# A nanobody against isopentenyl-diphosphate Delta-isomerase

The surface that this nanobody covered on isopentenyl-diphosphate Delta-isomerase from Actinomycetes combined a loop rich in alanine and leucine, neighbouring strands and part of a helix. It offered both nonpolar side chains and backbone groups available for hydrogen bonding. All structures and binding outcomes here were computed, and none was measured experimentally.

Target sequence: MTPPREEVVLLAEDGAPIGTADKATVHSESTPLHLAFSCHLFDGDGRILVTRRALGKATWPGVWTNSFCGHPALGESLEEAIARRAHEELGTSVDALALALALPDFRYRAVDATGVVEHEMCPVYTATIAWELRPSADEVAEWEWADPRALLSSVAATPWAFSPWLTLQLPALYAASGDQPSGQL

Starting nanobody: QVQLVESGGGLVQAGGSLRLSCAASESISSFRSMGWFRQAPGPEREFVATIRLRSGSTYYRNSVKGRFTISRDNAKNTVYLQMNNMKPEDTAVYYCAAIKPPPRTPFGGTFYWGQGTQVTVSS

Numbering runs sequentially along each chain, without an antibody scheme. Each trial made one mutation in the nanobody and compared the result with the parent, the best design up to that point.

## Trial 1: G108P

G108P made the modelled interaction much weaker. In the parent, this CDR3 glycine only grazed target F42, D43, G46 and T128. Proline adds a ring and restricts the backbone, which the loop may not have accommodated in this sequence. The variant had no reliable pose and was set aside.

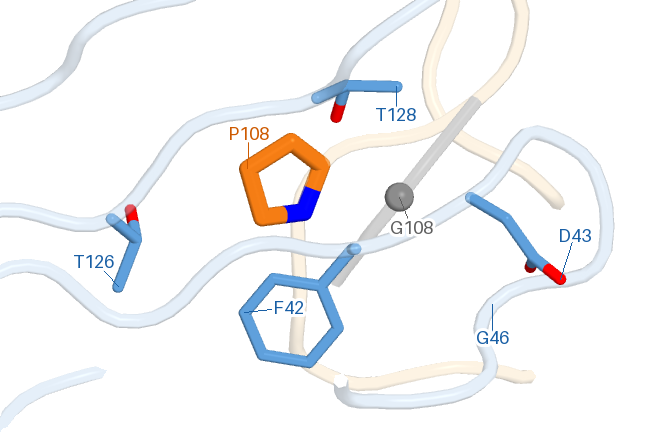
G108P near target F42, D43, G46, T126 and T128, with the old side chain gray, the new one orange and target residues blue. Only one of the repeated predictions is pictured each time, with dashes for its possible hydrogen bonds; only those that persist from model to model count as bonds in the text.

## Trial 2: R104E

With R104E, the predicted interaction weakened. The CDR3 arginine had made marginal contact with target R149, so a negative charge might have seemed a better match. Yet the glutamate variant could not be placed confidently, and that faint contact did not explain the loss.

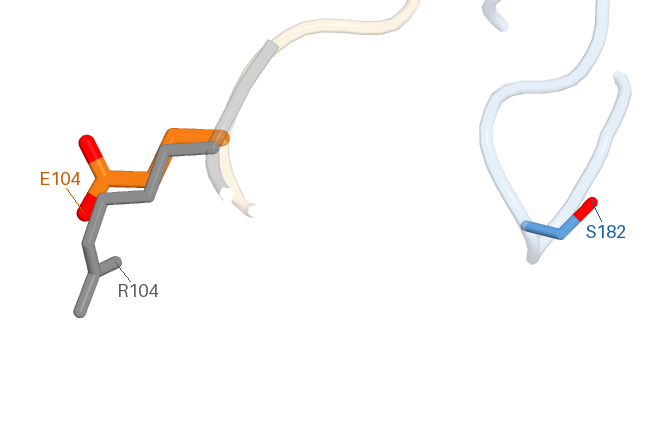
R104E shown with target S182.

## Trial 3: P101G

P101G caused a large drop in modelled binding. This CDR3 proline had no persistent contact with the target, but the pose became uncertain without it. Its role may have been internal, holding the loop in a shape that flexible glycine could not maintain.

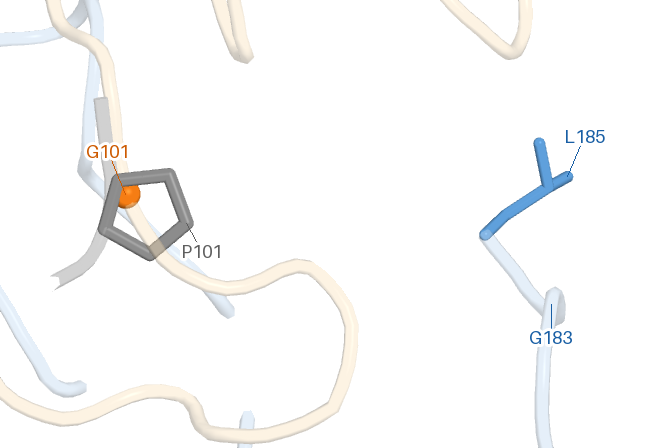
P101G shown with target G183 and L185.

## Trial 4: R52T

The computed interaction became far weaker with R52T. From CDR2, the arginine had hydrogen-bonded to the backbone of target L99 and packed against A100. Threonine is polar but much shorter, and probably could not span the same distance. No dependable pose emerged.

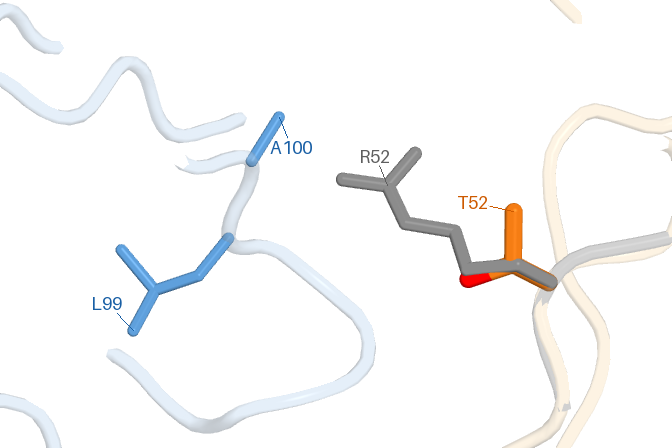
R52T near target L99 and A100, with the variant superimposed on the parent's pose.

## Trial 5: G108S

G108S greatly weakened the modelled interaction. The glycine's light contacts with target F42, D43, G46 and T128 gave way to an uncertain pose. Even a small polar side chain was poorly tolerated, perhaps because the parent's loop used a backbone conformation most accessible to glycine.

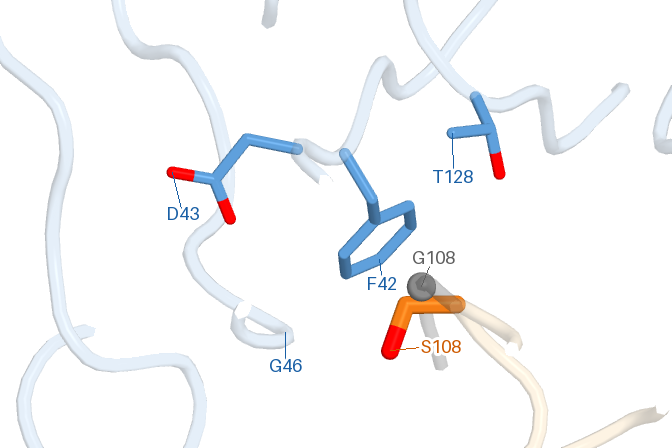
G108S beside target F42, D43, G46 and T128.

## Trial 6: G35S

Predicted binding fell sharply with G35S. The CDR1 glycine had just brushed target L97, a leucine also contacted by nanobody F37, F47, T50 and I99. Serine may have intruded on the space around that leucine, although the variant gave no trustworthy pose to confirm this.

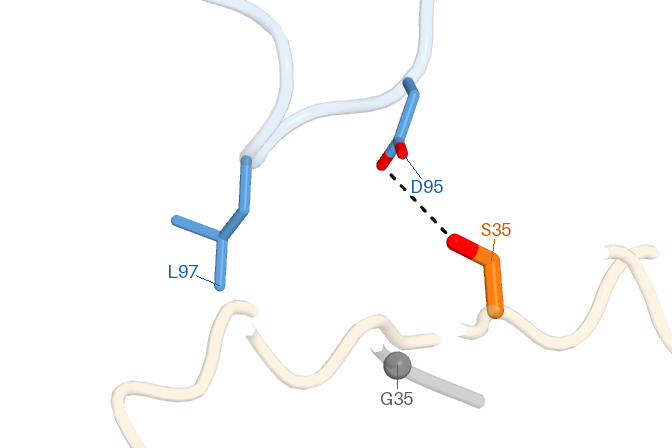
G35S near target D95 and L97.

## Trial 7: I99Y

I99Y left the modelled interaction much weaker. Isoleucine at the base of CDR3 had packed against target L97, A98 and T128, a largely nonpolar patch suited to a compact aliphatic group. Tyrosine was probably too long or the wrong shape, and the complex lost its well-defined arrangement.

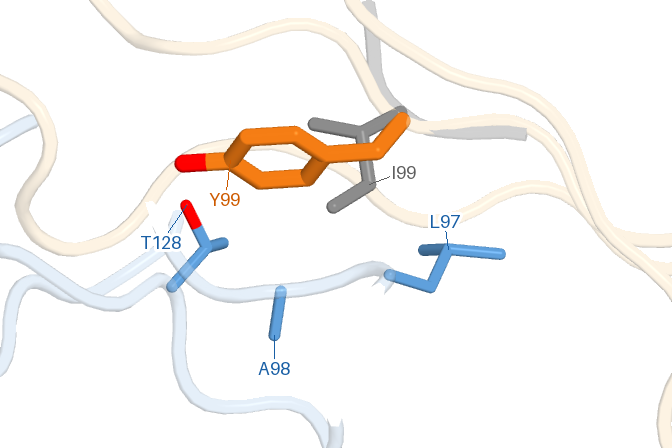
I99Y near target L97, A98 and T128, with the variant overlaid on the parent's pose.

## Trial 8: F107Y

F107Y made the modelled interaction stronger. The CDR3 phenylalanine had packed against target F42, T126, L173, Y174 and S177, where the strands met the helix. Tyrosine kept all of that packing except with S177 and added a hydrogen bond to the backbone of L173. The gain plausibly came from preserving the aromatic ring while supplying a hydroxyl for a nearby backbone group.

Elsewhere, nanobody P106 gained packing against target Y174. Nanobody R52 lost its packing on target A100, and nanobody N62 lost its hydrogen bond to target E80. The F107Y variant became the parent.

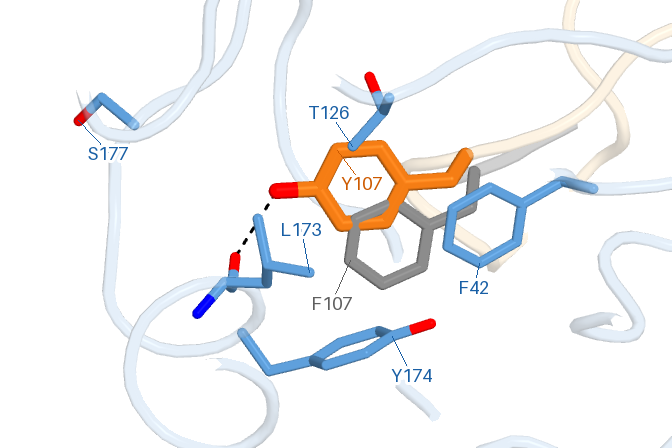
F107Y among target F42, T126, L173, Y174 and S177.

## Trial 9: G109P

With G109P, the computed interaction became far weaker. The backbone of this CDR3 glycine had hydrogen-bonded to the backbone of target D43. Proline lacks an amide hydrogen and constrains the chain, and either feature could have disrupted that pairing. The variant had no convincing pose.

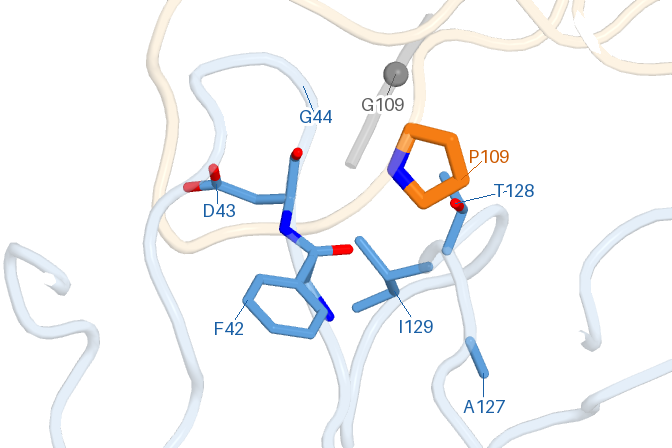
G109P near target F42, D43, G44, A127, T128 and I129, with the variant superimposed on the parent's pose.

## Trial 10: R32I

R32I sharply reduced predicted binding. The CDR1 arginine had formed a hydrogen bond with target T128, which an isoleucine side chain cannot do. The loss of reach and polarity probably contributed to the uncertain pose that followed.

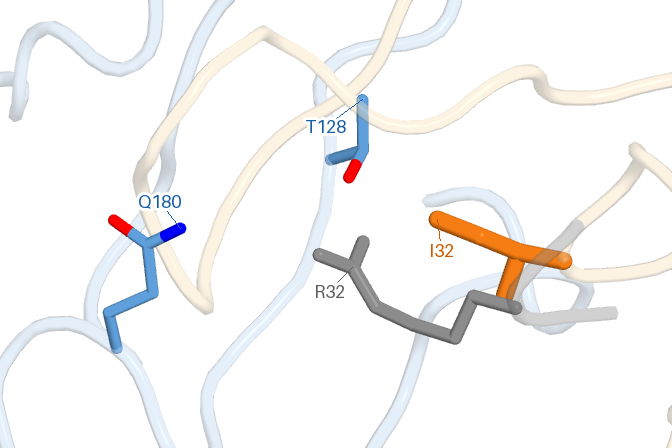
R32I shown with target T128 and Q180.

## Trial 11: P106L

The modelled interaction was much weaker after P106L. This CDR3 proline had packed against target Y174 in the helix. Leucine is also nonpolar, yet it gave no reliable pose, suggesting that proline's compact shape or its restraint of the backbone mattered.

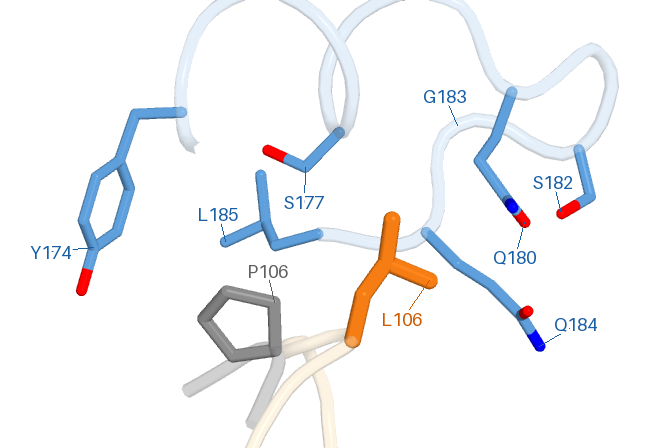
P106L shown with target Y174, S177, Q180, S182, G183, Q184 and L185.

## Trial 12: P101Q

P101Q also weakened the predicted interaction greatly. The proline again had no lasting target contact, and the variant could not be positioned with confidence. Since glycine and glutamine both fared badly here, the likely common factor was removal of the ring that stiffened CDR3.

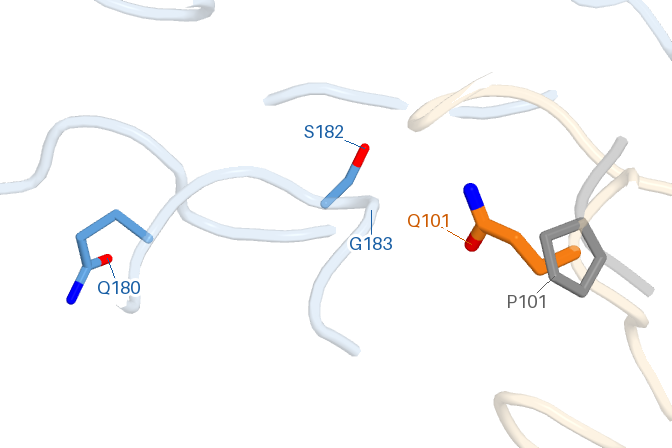
P101Q shown with target Q180, S182 and G183.

## Trial 13: F111D

Computed binding dropped steeply with F111D. The CDR3 phenylalanine had covered target L97, A98, T128, I129 and A130. Aspartate offered little nonpolar surface and would have been costly to bury against this patch, a likely reason that no settled pose was found.

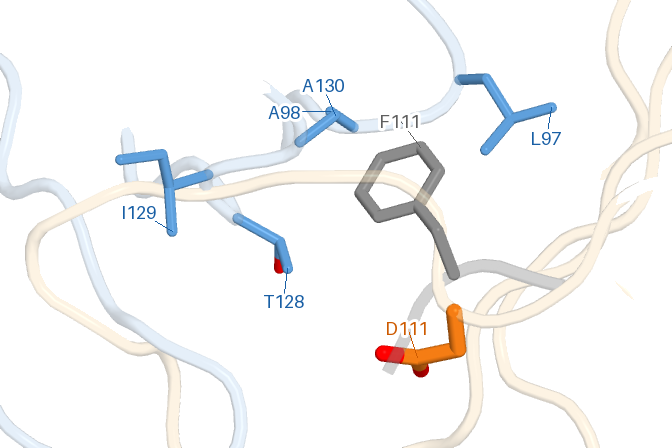
F111D near target L97, A98, T128, I129 and A130, with the variant overlaid on the parent's pose.

## Trial 14: G108A

G108A made the modelled interaction far weaker. Glycine still only skimmed target F42, D43, G46 and T128, and adding a single methyl group left the pose uncertain. As with serine, the side chain may have disturbed the loop without providing enough packing in return.

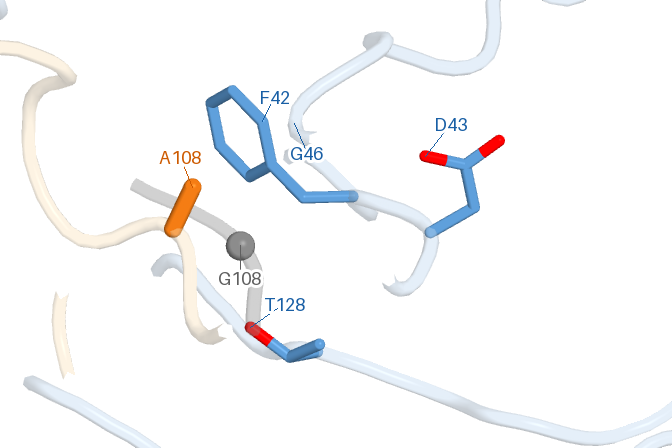
G108A beside target F42, D43, G46 and T128.

## Trial 15: R52T

R52T, now combined with F107Y, again produced a much weaker modelled interaction. In this parent the arginine touched target L97 and L99 only lightly, and threonine made no consistent target contact. Nanobody N62 regained its hydrogen bond to target E80, but that did not compensate. Both R52T trials suggested that arginine's reach was useful, although such light contacts hardly explained the size of this loss.

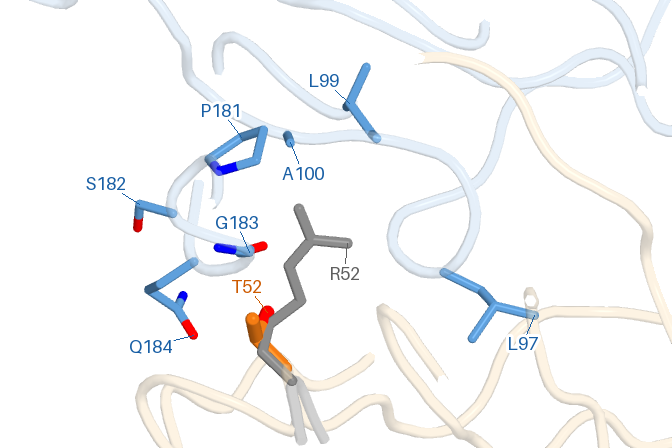
R52T shown with target L97, L99, A100, P181, S182, G183 and Q184.

## Trial 16: G108P

On the F107Y parent, G108P strengthened the modelled interaction. Where glycine had grazed target F42, D43, G46 and T128, proline packed against F42, T126 and A127, and the binding pose shifted. Nanobody Y107 gave up its packing on target T126 and L173, along with its hydrogen bond to L173. In the new pose, nanobody R32 packed against target A100, S33 packed against target L97, and the backbone of T105 hydrogen-bonded to target S177.

The same mutation had been strongly unfavorable in trial 1, and the two parents differed only at position 107. Its predicted benefit therefore depended on tyrosine there. Proline may have fixed a different loop shape that tyrosine could support but phenylalanine could not, whereas alanine had been unable to do the same beside tyrosine. The double mutant became the parent.

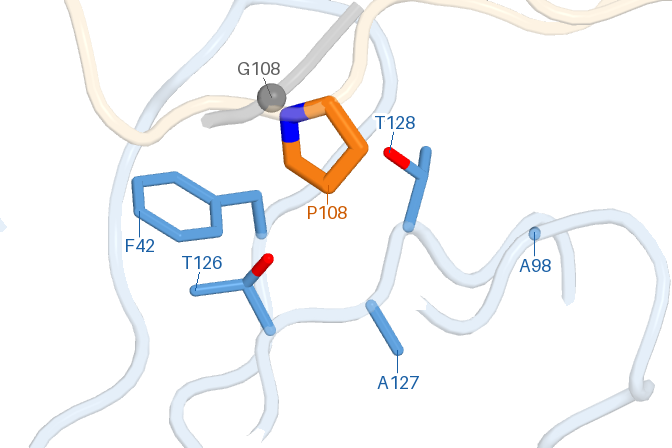
G108P near target F42, A98, T126, A127 and T128, with the parent superimposed on the variant's pose.

## Trial 17: Y107V

Y107V brought a large loss of predicted binding. In the shifted pose, tyrosine had packed against target F42 and G46 and hydrogen-bonded to the backbone of D43 and G44. Valine had neither the aromatic ring nor the hydroxyl, and gave no dependable pose. Losing both at once left their separate contributions unresolved.

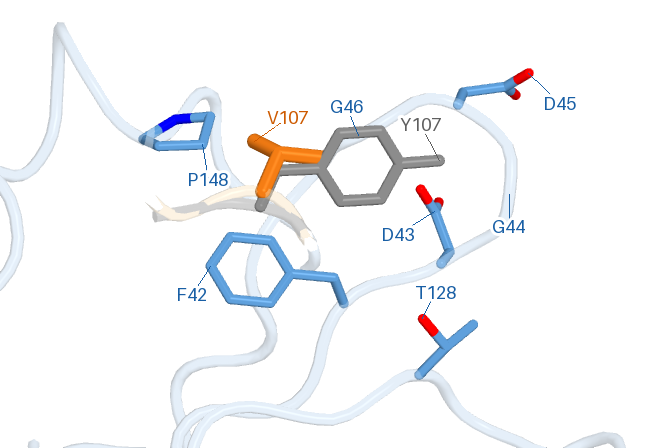
Y107V shown with target F42, D43, G44, D45, G46, T128 and P148.

## Trial 18: S33I

After S33I, the modelled interaction was far weaker. The CDR1 serine had both packed against target L97 and hydrogen-bonded to its backbone. Isoleucine might seem a natural partner for leucine, but it removed the hydroxyl and added bulk, and either change could account for the uncertain pose.

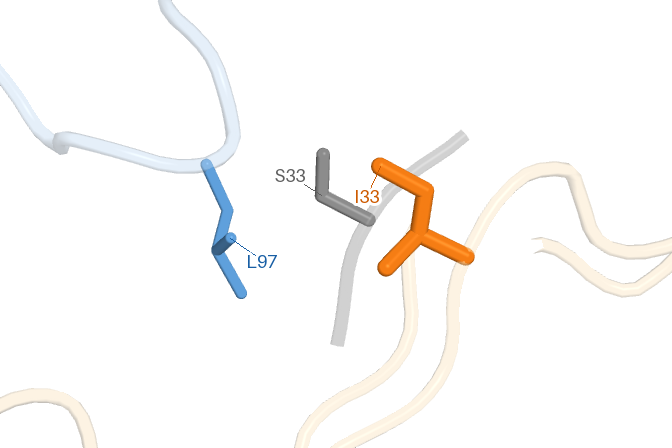
S33I beside target L97.

## What the predictions favor for this target

The best design carried F107Y+G108P. Its modelled interaction was much stronger than that of the starting nanobody, and its interface was predicted with confidence.

Final nanobody: QVQLVESGGGLVQAGGSLRLSCAASESISSFRSMGWFRQAPGPEREFVATIRLRSGSTYYRNSVKGRFTISRDNAKNTVYLQMNNMKPEDTAVYYCAAIKPPPRTPYPGTFYWGQGTQVTVSS

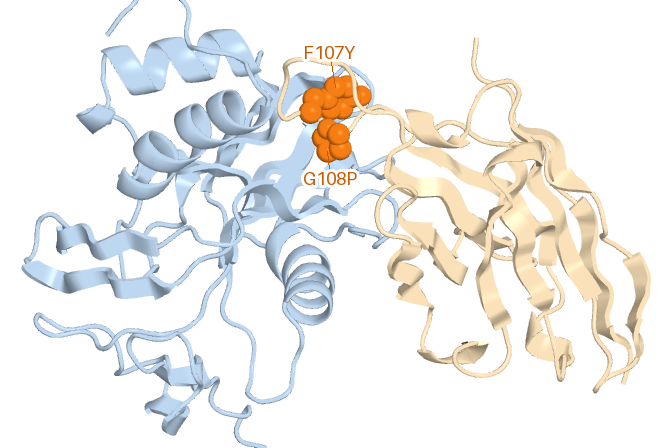
The final complex, with the target pale blue, the nanobody pale orange and the side chains that differ from the start shown as orange spheres.

Along target D95 to A100, the predictions favored nonpolar packing combined with hydrogen bonds to the backbone. Nanobody I99 and F111 covered target L97 and A98, while F37, F47, T50 and Y59 packed along the same loop. Position 99 suited a compact aliphatic side chain, position 111 a large nonpolar one, and position 35 glycine. The long R32 and R52 and the small S33 supplied hydrogen bonds to the backbone of target A96, L97 and L99.

Around target F42, the predictions favored a run of rings in CDR3. Nanobody P106 bridged to target L173 and Y174, Y107 paired aromatic packing with hydrogen bonds to the backbone of D43 and G44, and P108 lay against T126 and A127. They also favored keeping G109, whose backbone bonded to target T128, as well as P101 and R104, which had little direct contact.

The changes to avoid, according to the predictions, were replacing the hydrogen-bonding side chains with nonpolar or shorter ones, crowding target L97, putting a charge at nanobody position 111 and removing the prolines at 101 or 106. At position 108, serine and alanine were disfavored, and proline was favored only with tyrosine at 107.